User: An arginine on a strand of large ribosomal subunit protein uL18 sits between two acidic side chains of my minibinder. How does the rest fit?

Target: MAHGPRYKLAFRRRREGKTDYRARYKMVETGKSRLVVRITTYHVIAQIINVGMNGDETLVSAHSKQLQKMGWLGGTSNTAAAYLTGYLCGKRALKEGIEEAVLDIGLRPAIRGSKVFAALKGAVDAGLNVPHGESVLPDESRIRGEHIMEYAESLDEEELRKRFSKYLERGLSPVDLPEHFDEIKKRIDEEV

Starting binder: MEDYTDAELKAMARQRQLRALNAVYQARYLLQNGTDLTAEEIFKIVLAADYSFNVAALANGDPELREEFESLFEEVIELIFEKMDEED

Structure prediction before any mutation:
């Protein structure tokens, strides 16, 4: 016997905005596991969550601070961290026997959309079955930071120190970023 | 027909927002006053609350509650990370 979720939440569509939140509400009540990515100022957080009438239950989680414990020296809220956090979440999901999920990004500001899709690609690359359009996934070269490496290689030392001070302070040369990324991804494979 | 009005959906959204907000306040209390729960257990509770809050916000939830929730969530996440560090 179900109440709220069994009752069709229907109201007349009047504008695009109302259509959006009605669709979102229905999606929550289907009971399928969700991959949810949260980008904060300093962190990327990924989870697999079950939606239920009696409450939502997070089954699996990962966050970019955990990447630091694995030796990640990059930023914790950028595209690379998003990918690696999604990858970690996906590996943990599979270890728990969770083989599929539906991406649930909500209507949060689109300016963070590429990071969400990087985390999606990470989860998919880890082996989690998450339906998606091929065109939404960022290029692997951008995720690995190859564009950052190439930019850094084009700078003289003064400009490099000026523009990449945070990387250098953490002990990571931006020209090493793609190799470092690959190392951390391998570390995730070994530890999950 | 079992149609909910816009007003009814907004009221339902607000109730979910308040329940989620309360869950994160309870997590803060546990983190600040001691608990047998692990940081991971609290983290999962807080993440589920965050999801529930944001789903409700899509149903035109209260923007003042959103600002309060975002501030609290950021604070509690840092407390959780501190507890994880202590457990290592």
């Amino acid at each position: 016997m179900a109440h709220g979720p069994r009752y069709k939440l229907a109201f007349r569509r009047r504008r695009e905005g109302k259509t959006d939140y009605r669709a979102r509400y229905k999606m929550v009540e289907t009971g399928k596991s969700r991959l949810v990515v949260r980008i904060t100022t300093y962190h990327v957080i990924a989870q697999i969550i079950n939606v239920g009438m009696n409450g939502d239950e997070t089954l699996v989680s990962a966050h970019s601070k955990q990447l630091q414990k694995m030796g990640w020296l990059g930023g914790t809220s950028n595209t690379a961290a998003a990918y690696l956090t999604g990858y970690l979440c996906g590996k943990r999901a599979l270890k728990e026997g969770i083989e599929e999920a539906v991406l649930d990004i909500g209507l949060r500001p689109a300016i963070r959309g590429s990071k969400v899709f990087a985390a999606l690609k990470g989860a998919v690359d880890a082996g989690l079955n998450v339906p998606h359009g091929e065109s939404v996934l960022p290029d692997e070269s951008r995720i690995r930071g190859e564009h950052i490496m190439e930019y850094a290689e084009s700078l003289d030392e003064e400009e490099l120190r000026k523009r990449f001070s945070k990387y250098l302070e953490r002990g990571l040369s931006p020209v090493d970023l793609p190799e470092h990324f690959d190392e951390i991804k391998k570390r995730i494979d070994e530890e999950v | 027909m079992e149609d909910y009005t816009d007003a009814e959906l907004k009221a339902m959204a607000r109730q979910r927002q308040l329940r989620a907000l309360n869950a994160v306040y309870q997590a803060r209390y546990l983190l600040q006053n001691g608990t047998d729960l692990t940081a991971e257990e609290i983290f999962k509770i807080v993440l589920a609350a965050d999801y529930s809050f944001n789903v409700a916000a899509l149903a035109n939830g209260d923007p003042e509650l959103r600002e309060e929730f975002e501030s609290l969530f950021e604070e509690v996440i840092e407390l959780i990370f501190e507890k994880m560090d202590e457990e290592d």

Model: Every structure and binding effect here comes from computation, not experiment. That arginine is the target's Arg38, paired with binder Asp50 and Glu70. The binder's second helix lays Phe43, Leu47 and Tyr51 across the target's strands, flanked by its first and third helices.

User: Is the Tyr4Leu/Lys44His/Asn54Arg design a stronger or weaker binder than the start?

Model: Stronger, by prediction, so it becomes the incumbent. His44 trades lysine's hydrogen bond to the target's Leu59 backbone for bonds to the Thr58 backbone and Ser61, and rests against Val60. Leu4 grazes target Arg22, while Arg54 puts a like charge near target Arg38. The binder shifts, and no single swap can take the credit.

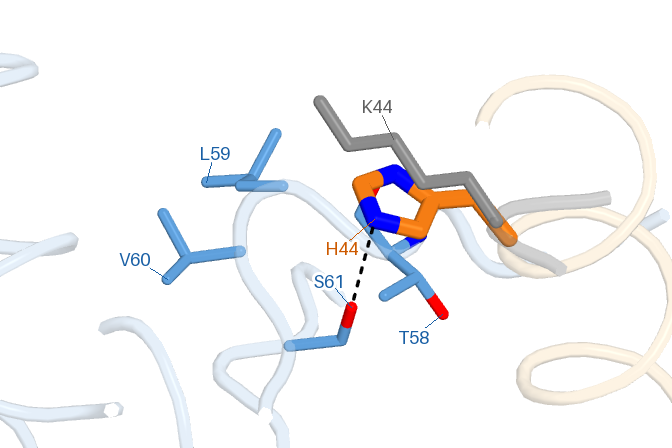
Lys44His beside target Thr58, Leu59, Val60 and Ser61, with the old side chain gray, the new orange and the target blue. In every panel, a dashed line is a polar contact in that particular model; the description keeps to bonds found in a majority of the models.

User: After Gly61Pro/Met84Glu, how well does it bind?

Model: It is predicted to bind better, and takes over as incumbent. Met84 only brushes target Gln66, whereas Glu84 hydrogen-bonds to target His63 and Gln66 and forms a salt bridge with Lys69. A carboxylate plausibly suits this polar, positive patch, though Pro61, without lasting contacts, might help by stiffening its loop.

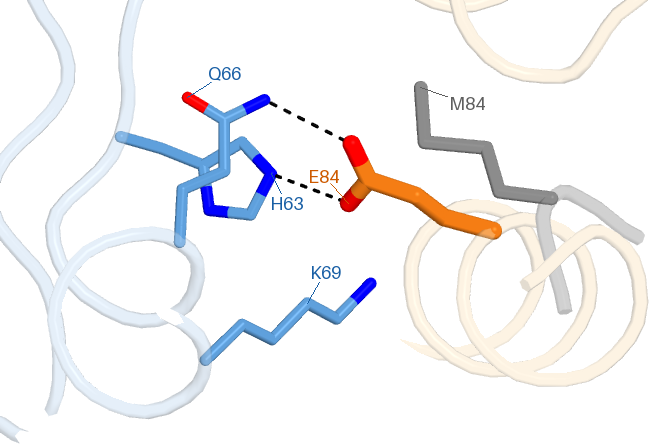
Met84Glu with target His63, Gln66 and Lys69.

User: Is Phe43Arg/Leu58Met/Glu84Lys an improvement over the incumbent?

Model: No, a large predicted step backward. Arg43 loses the ring's packing against target Ile45, Ser61 and His63, and Met58 lets go of target Asp20. Lys84 forfeits the glutamate's bonds, perhaps repelled by target Lys69.

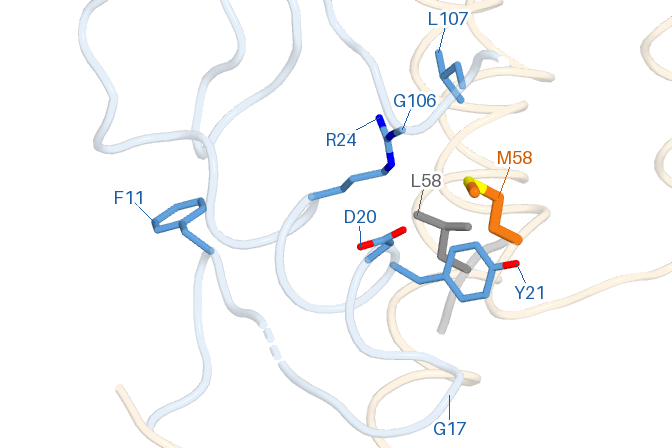
Leu58Met among target Asp20, Tyr21, Arg24 and Leu107.

User: Is Ala13Leu/Leu47Tyr/Glu78Asp stronger or weaker than the incumbent?

Model: Much weaker, as modelled. Leu13 loses alanine's contact with target Tyr21, and the shorter Asp78 drops a hydrogen bond to target His43. Tyr47 keeps target Ile45 but leans toward Ser61, possibly crowding binder Phe43, which loses packing there.

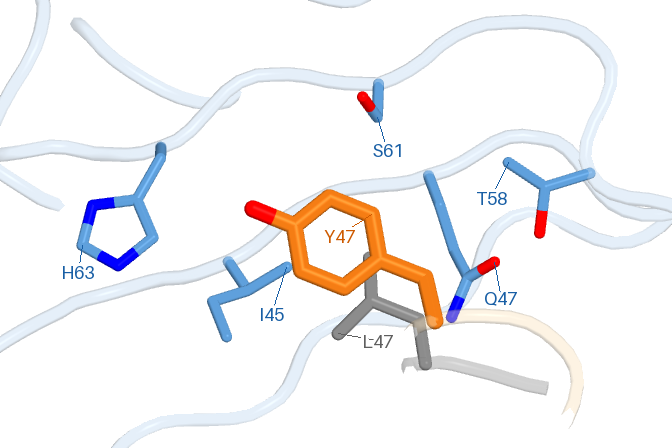
Leu47Tyr with target Ile45, Gln47, Thr58, Ser61 and His63.

User: How well does it bind after Arg16Ile/Leu47Tyr/Tyr51Phe?

Model: Far less well, the prediction suggests, with no reliable placement on the target. Ile16 cannot keep the salt bridge to target Asp56, Tyr47 adds bulk, and Phe51 lacks the hydroxyl for bonding to target Arg34 and Asp104. Their effects cannot be separated here.

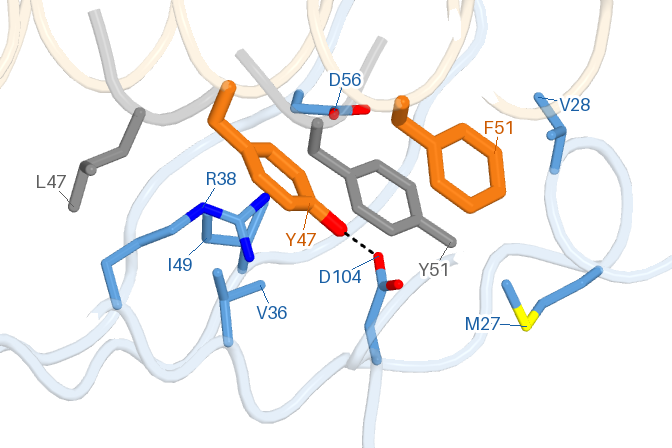
Tyr51Phe and Leu47Tyr with target Val36, Arg38, Ile49 and Asp104.

User: Does Asp50Leu/Glu70Leu improve on the incumbent?

Model: No, predicted binding falls sharply, and the binder's position becomes uncertain. Both acids form salt bridges with target Arg38, so two leucines probably leave its charge unpartnered.

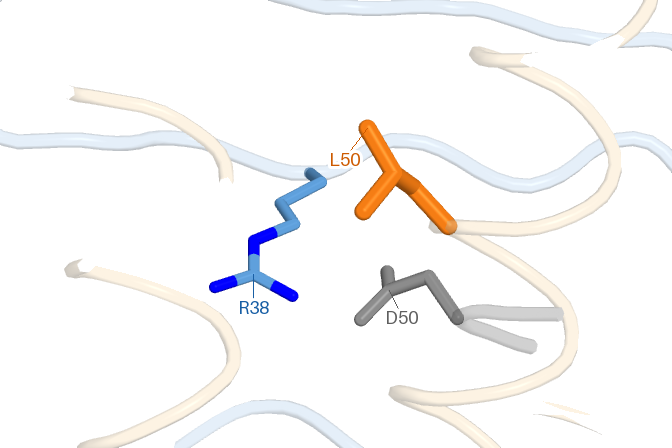
Asp50Leu beside target Arg38, with the variant laid onto the incumbent's pose.

User: Is Asp6Gln/Glu74Arg/Glu84Leu stronger or weaker?

Model: Much weaker, by computation. Gln6 loses salt bridges to target Lys18 and Arg22, Arg74 loses faint contact with target Arg38 and Thr40, and Leu84 merely skims target Gln66 and Lys69. Removing acids likely suits this basic surface poorly.

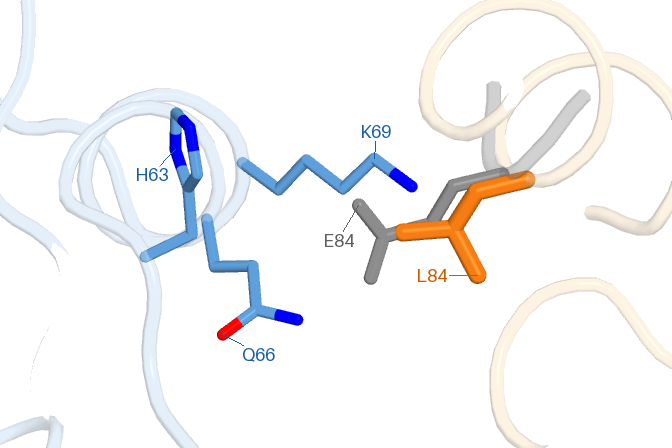
Glu84Leu with target His63, Gln66 and Lys69.

User: After Met12Phe/Leu47Glu/Glu78Asp, how well does it bind?

Model: Far worse is the expectation, and no dependable complex emerges. In the incumbent, Met12 hardly reaches target Tyr25, Glu78 bonds to target His43, and Leu47 nestles against target Ile45, Gln47 and Thr58. Burying a charge in that leucine's place may be costly.

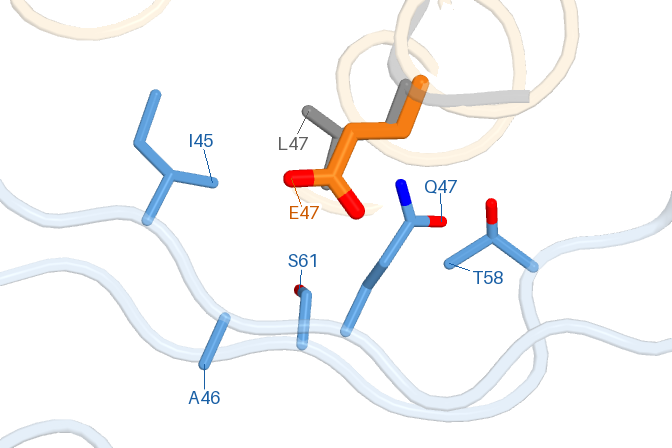
Leu47Glu overlaid on the incumbent's pose, near target Ile45, Gln47 and Thr58.

User: Is Arg16Ile/Glu78Arg an improvement?

Model: No, it is predicted to be on par, so the incumbent stays. Arg16's salt bridge to target Asp56 and Glu78's hydrogen bond to target His43 both vanish. They appear dispensable, perhaps partly because binder Tyr51 and Ser52 now engage that aspartate.

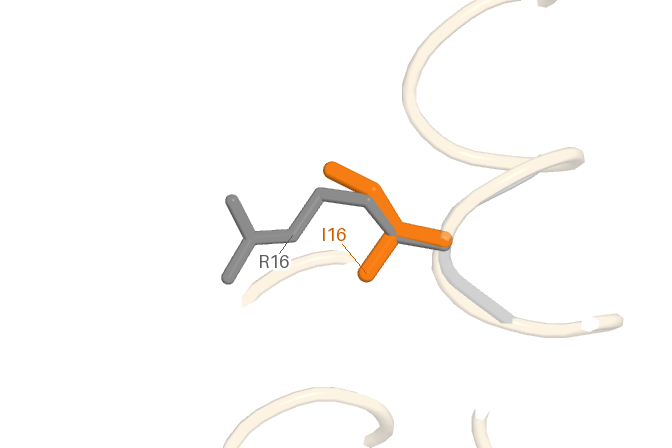
Arg16Ile, with the old binder laid onto the new pose.

User: Is Leu58Met/Ala59Lys a stronger or weaker binder?

Model: Weaker, as computed. Met58 keeps target Leu107 but exchanges Asp20 and Arg24 for Gly106, while Lys59 loses alanine's fit against target Tyr21. The binder moves and sheds first-helix contacts, suggesting that longer side chains fit awkwardly here.

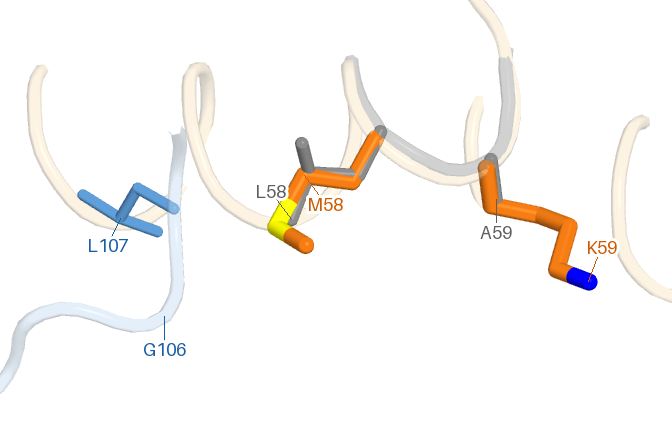
Leu58Met and Ala59Lys near target Gly106 and Leu107, with the old binder laid onto the new pose.

User: How does it bind after Ala13Ile/Leu47Gln/Ala56Val?

Model: Much less well in the prediction, which settles on no clear arrangement. Both alanines lie by target Tyr21, where branched replacements may crowd, and Gln47 puts a polar amide where leucine covers target Ile45.

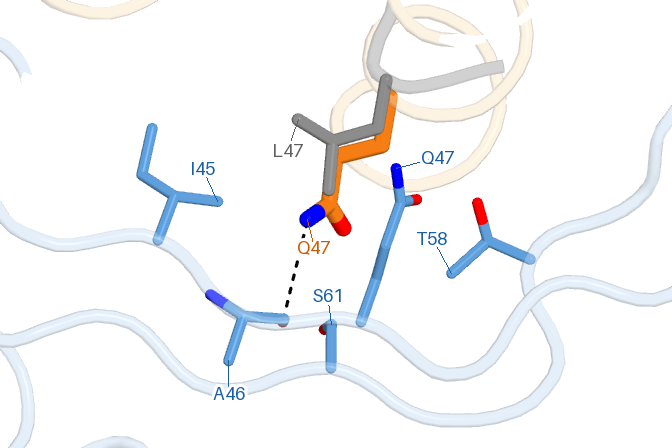
Leu47Gln with target Ile45, Gln47 and Thr58.

User: Is Leu4Met/Phe73Tyr an improvement?

Model: No, a large computed setback. Met4 gains a backbone hydrogen bond with target Arg22, but Tyr73 loses phenylalanine's close packing against target Arg38 and Ile45. Binder Glu70's salt bridge also breaks, so the added hydroxyl may disturb the cluster around Arg38.

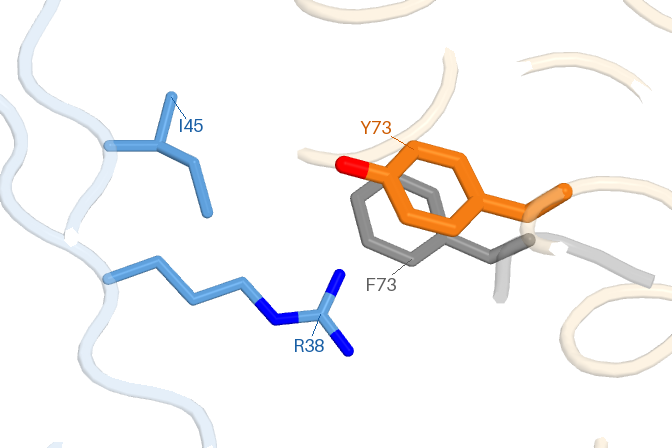
Phe73Tyr with target Arg38 and Ile45.

User: Is Phe43Tyr/Tyr51Lys/Arg54Asp stronger or weaker?

Model: Far weaker by prediction, with no trustworthy pose. Lysine probably cannot replace Tyr51's ring against target Val36, Ile49 and Val51, and Tyr43 adds a hydroxyl at a packed site. Asp54 removes a like charge near target Arg38, but any benefit is hidden.

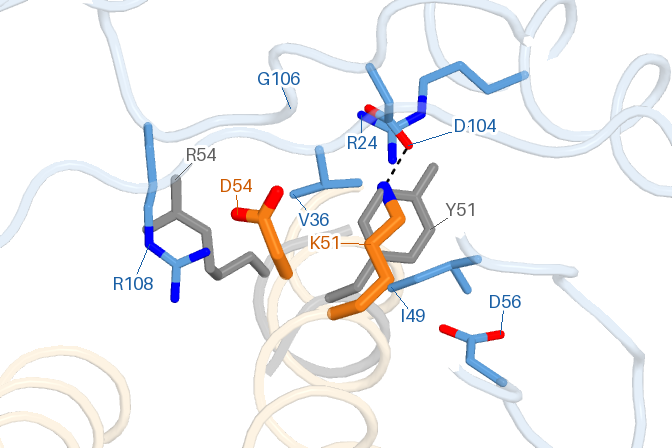
Tyr51Lys and Arg54Asp with target Val36, Ile49, Asp104 and Arg108.

User: After His44Lys/Glu74Asp/Ile77Leu, how well does it bind?

Model: Better, as modelled, making this design the incumbent. Leu77 reaches target Ile45, which isoleucine does not, plausibly extending the hydrophobic contact. The restored Lys44 bonds to target Leu59's backbone again, giving up Val60 and Ser61. Asp74 has no stable partner, and binder Ser52 gains a hydrogen bond to target Asp56. The credit belongs to the set.

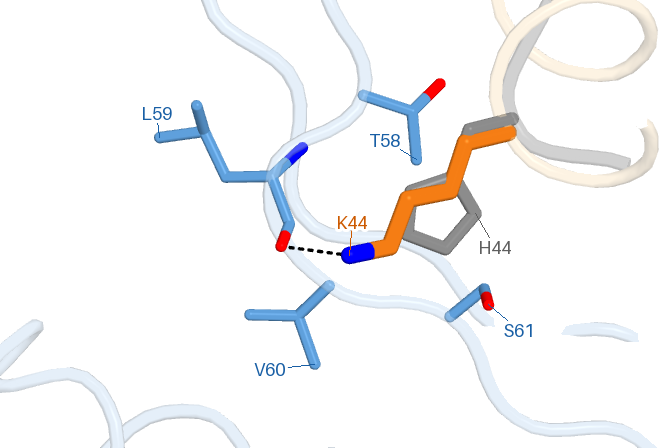
His44Lys with target Thr58, Leu59, Val60 and Ser61.

User: Does Phe43Asn/Ala57Pro improve on that?

Model: No, predicted binding drops steeply. Asn43 hydrogen-bonds to target Ser61 but gives up the ring's packing. Pro57 scarcely meets target Arg24 and Leu107, and may distort the binder's second helix.

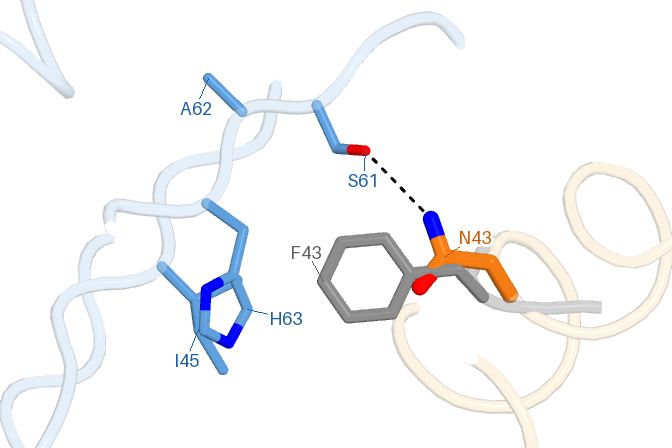
Phe43Asn with target Ile45, Ser61, Ala62 and His63.

User: Is Phe43Tyr/Ala59Gly/Phe73Tyr stronger or weaker?

Model: Much weaker in the model, and its docking is unresolved. Both phenylalanines touch target Ile45, where hydroxyls may be unwelcome, and Gly59 removes the methyl resting on target Tyr21.

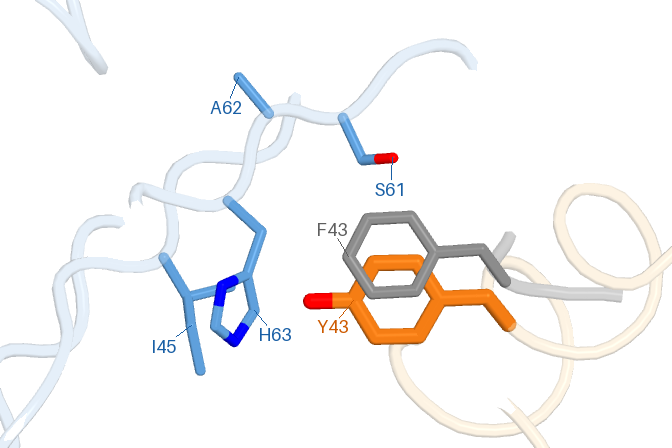
Phe43Tyr with target Ile45, Ser61, Ala62 and His63.

User: How well does it bind after Arg16Met/Asp50Glu/Leu77Gly?

Model: It is expected to bind far less well. Gly77 abandons target Ile45 and may loosen its helix. Glu50 still pairs with target Arg38, but binder Glu70 no longer does. Met16 loses the bridge to target Asp56, a loss tolerated in Arg16Ile/Glu78Arg, so the other swaps seem likelier causes.

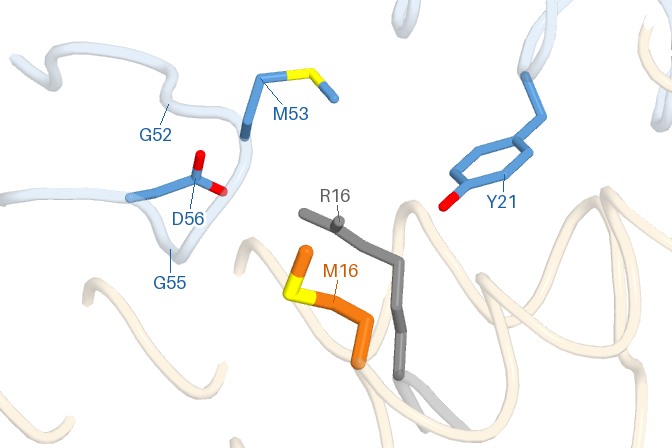
Arg16Met near target Met53, Gly55 and Asp56.

User: Which design comes out best?

Model: The incumbent from His44Lys/Glu74Asp/Ile77Leu, predicted to bind far better than the start, with a confidently modelled interface. Its net swaps are Tyr4Leu/Asn54Arg/Gly61Pro/Glu74Asp/Ile77Leu/Met84Glu.

Final binder: MEDLTDAELKAMARQRQLRALNAVYQARYLLQNGTDLTAEEIFKIVLAADYSFRVAALANPDPELREEFESLFDEVLELIFEKEDEED

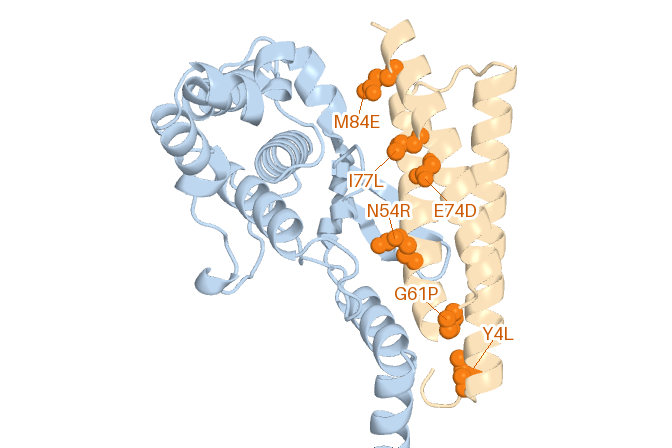
The final complex, with the target pale blue, the binder pale orange and side chains that differ from the start as orange spheres.

User: What does this target want from a binder?

Model: The predictions favor a hydrophobic center edged with acids, though grouped swaps make each position's role an inference. Binder Phe43, Leu47, Phe73 and Leu77 surround target Ile45. Tyr51 supplies a ring for target Val36, Ile49 and Val51, and a hydroxyl for target Arg34 and Asp104. Binder Asp50 and Glu70 hold target Arg38, Glu84 bonds to target His63 and Gln66, and a small Ala59 fits against target Tyr21.

Binder positions 16, 44 and 78 look more forgiving. The predictions disfavor stripping the acids that face basic target residues, putting proline or glycine into the contact helices, and adding charge or polarity, even a hydroxyl, around target Ile45.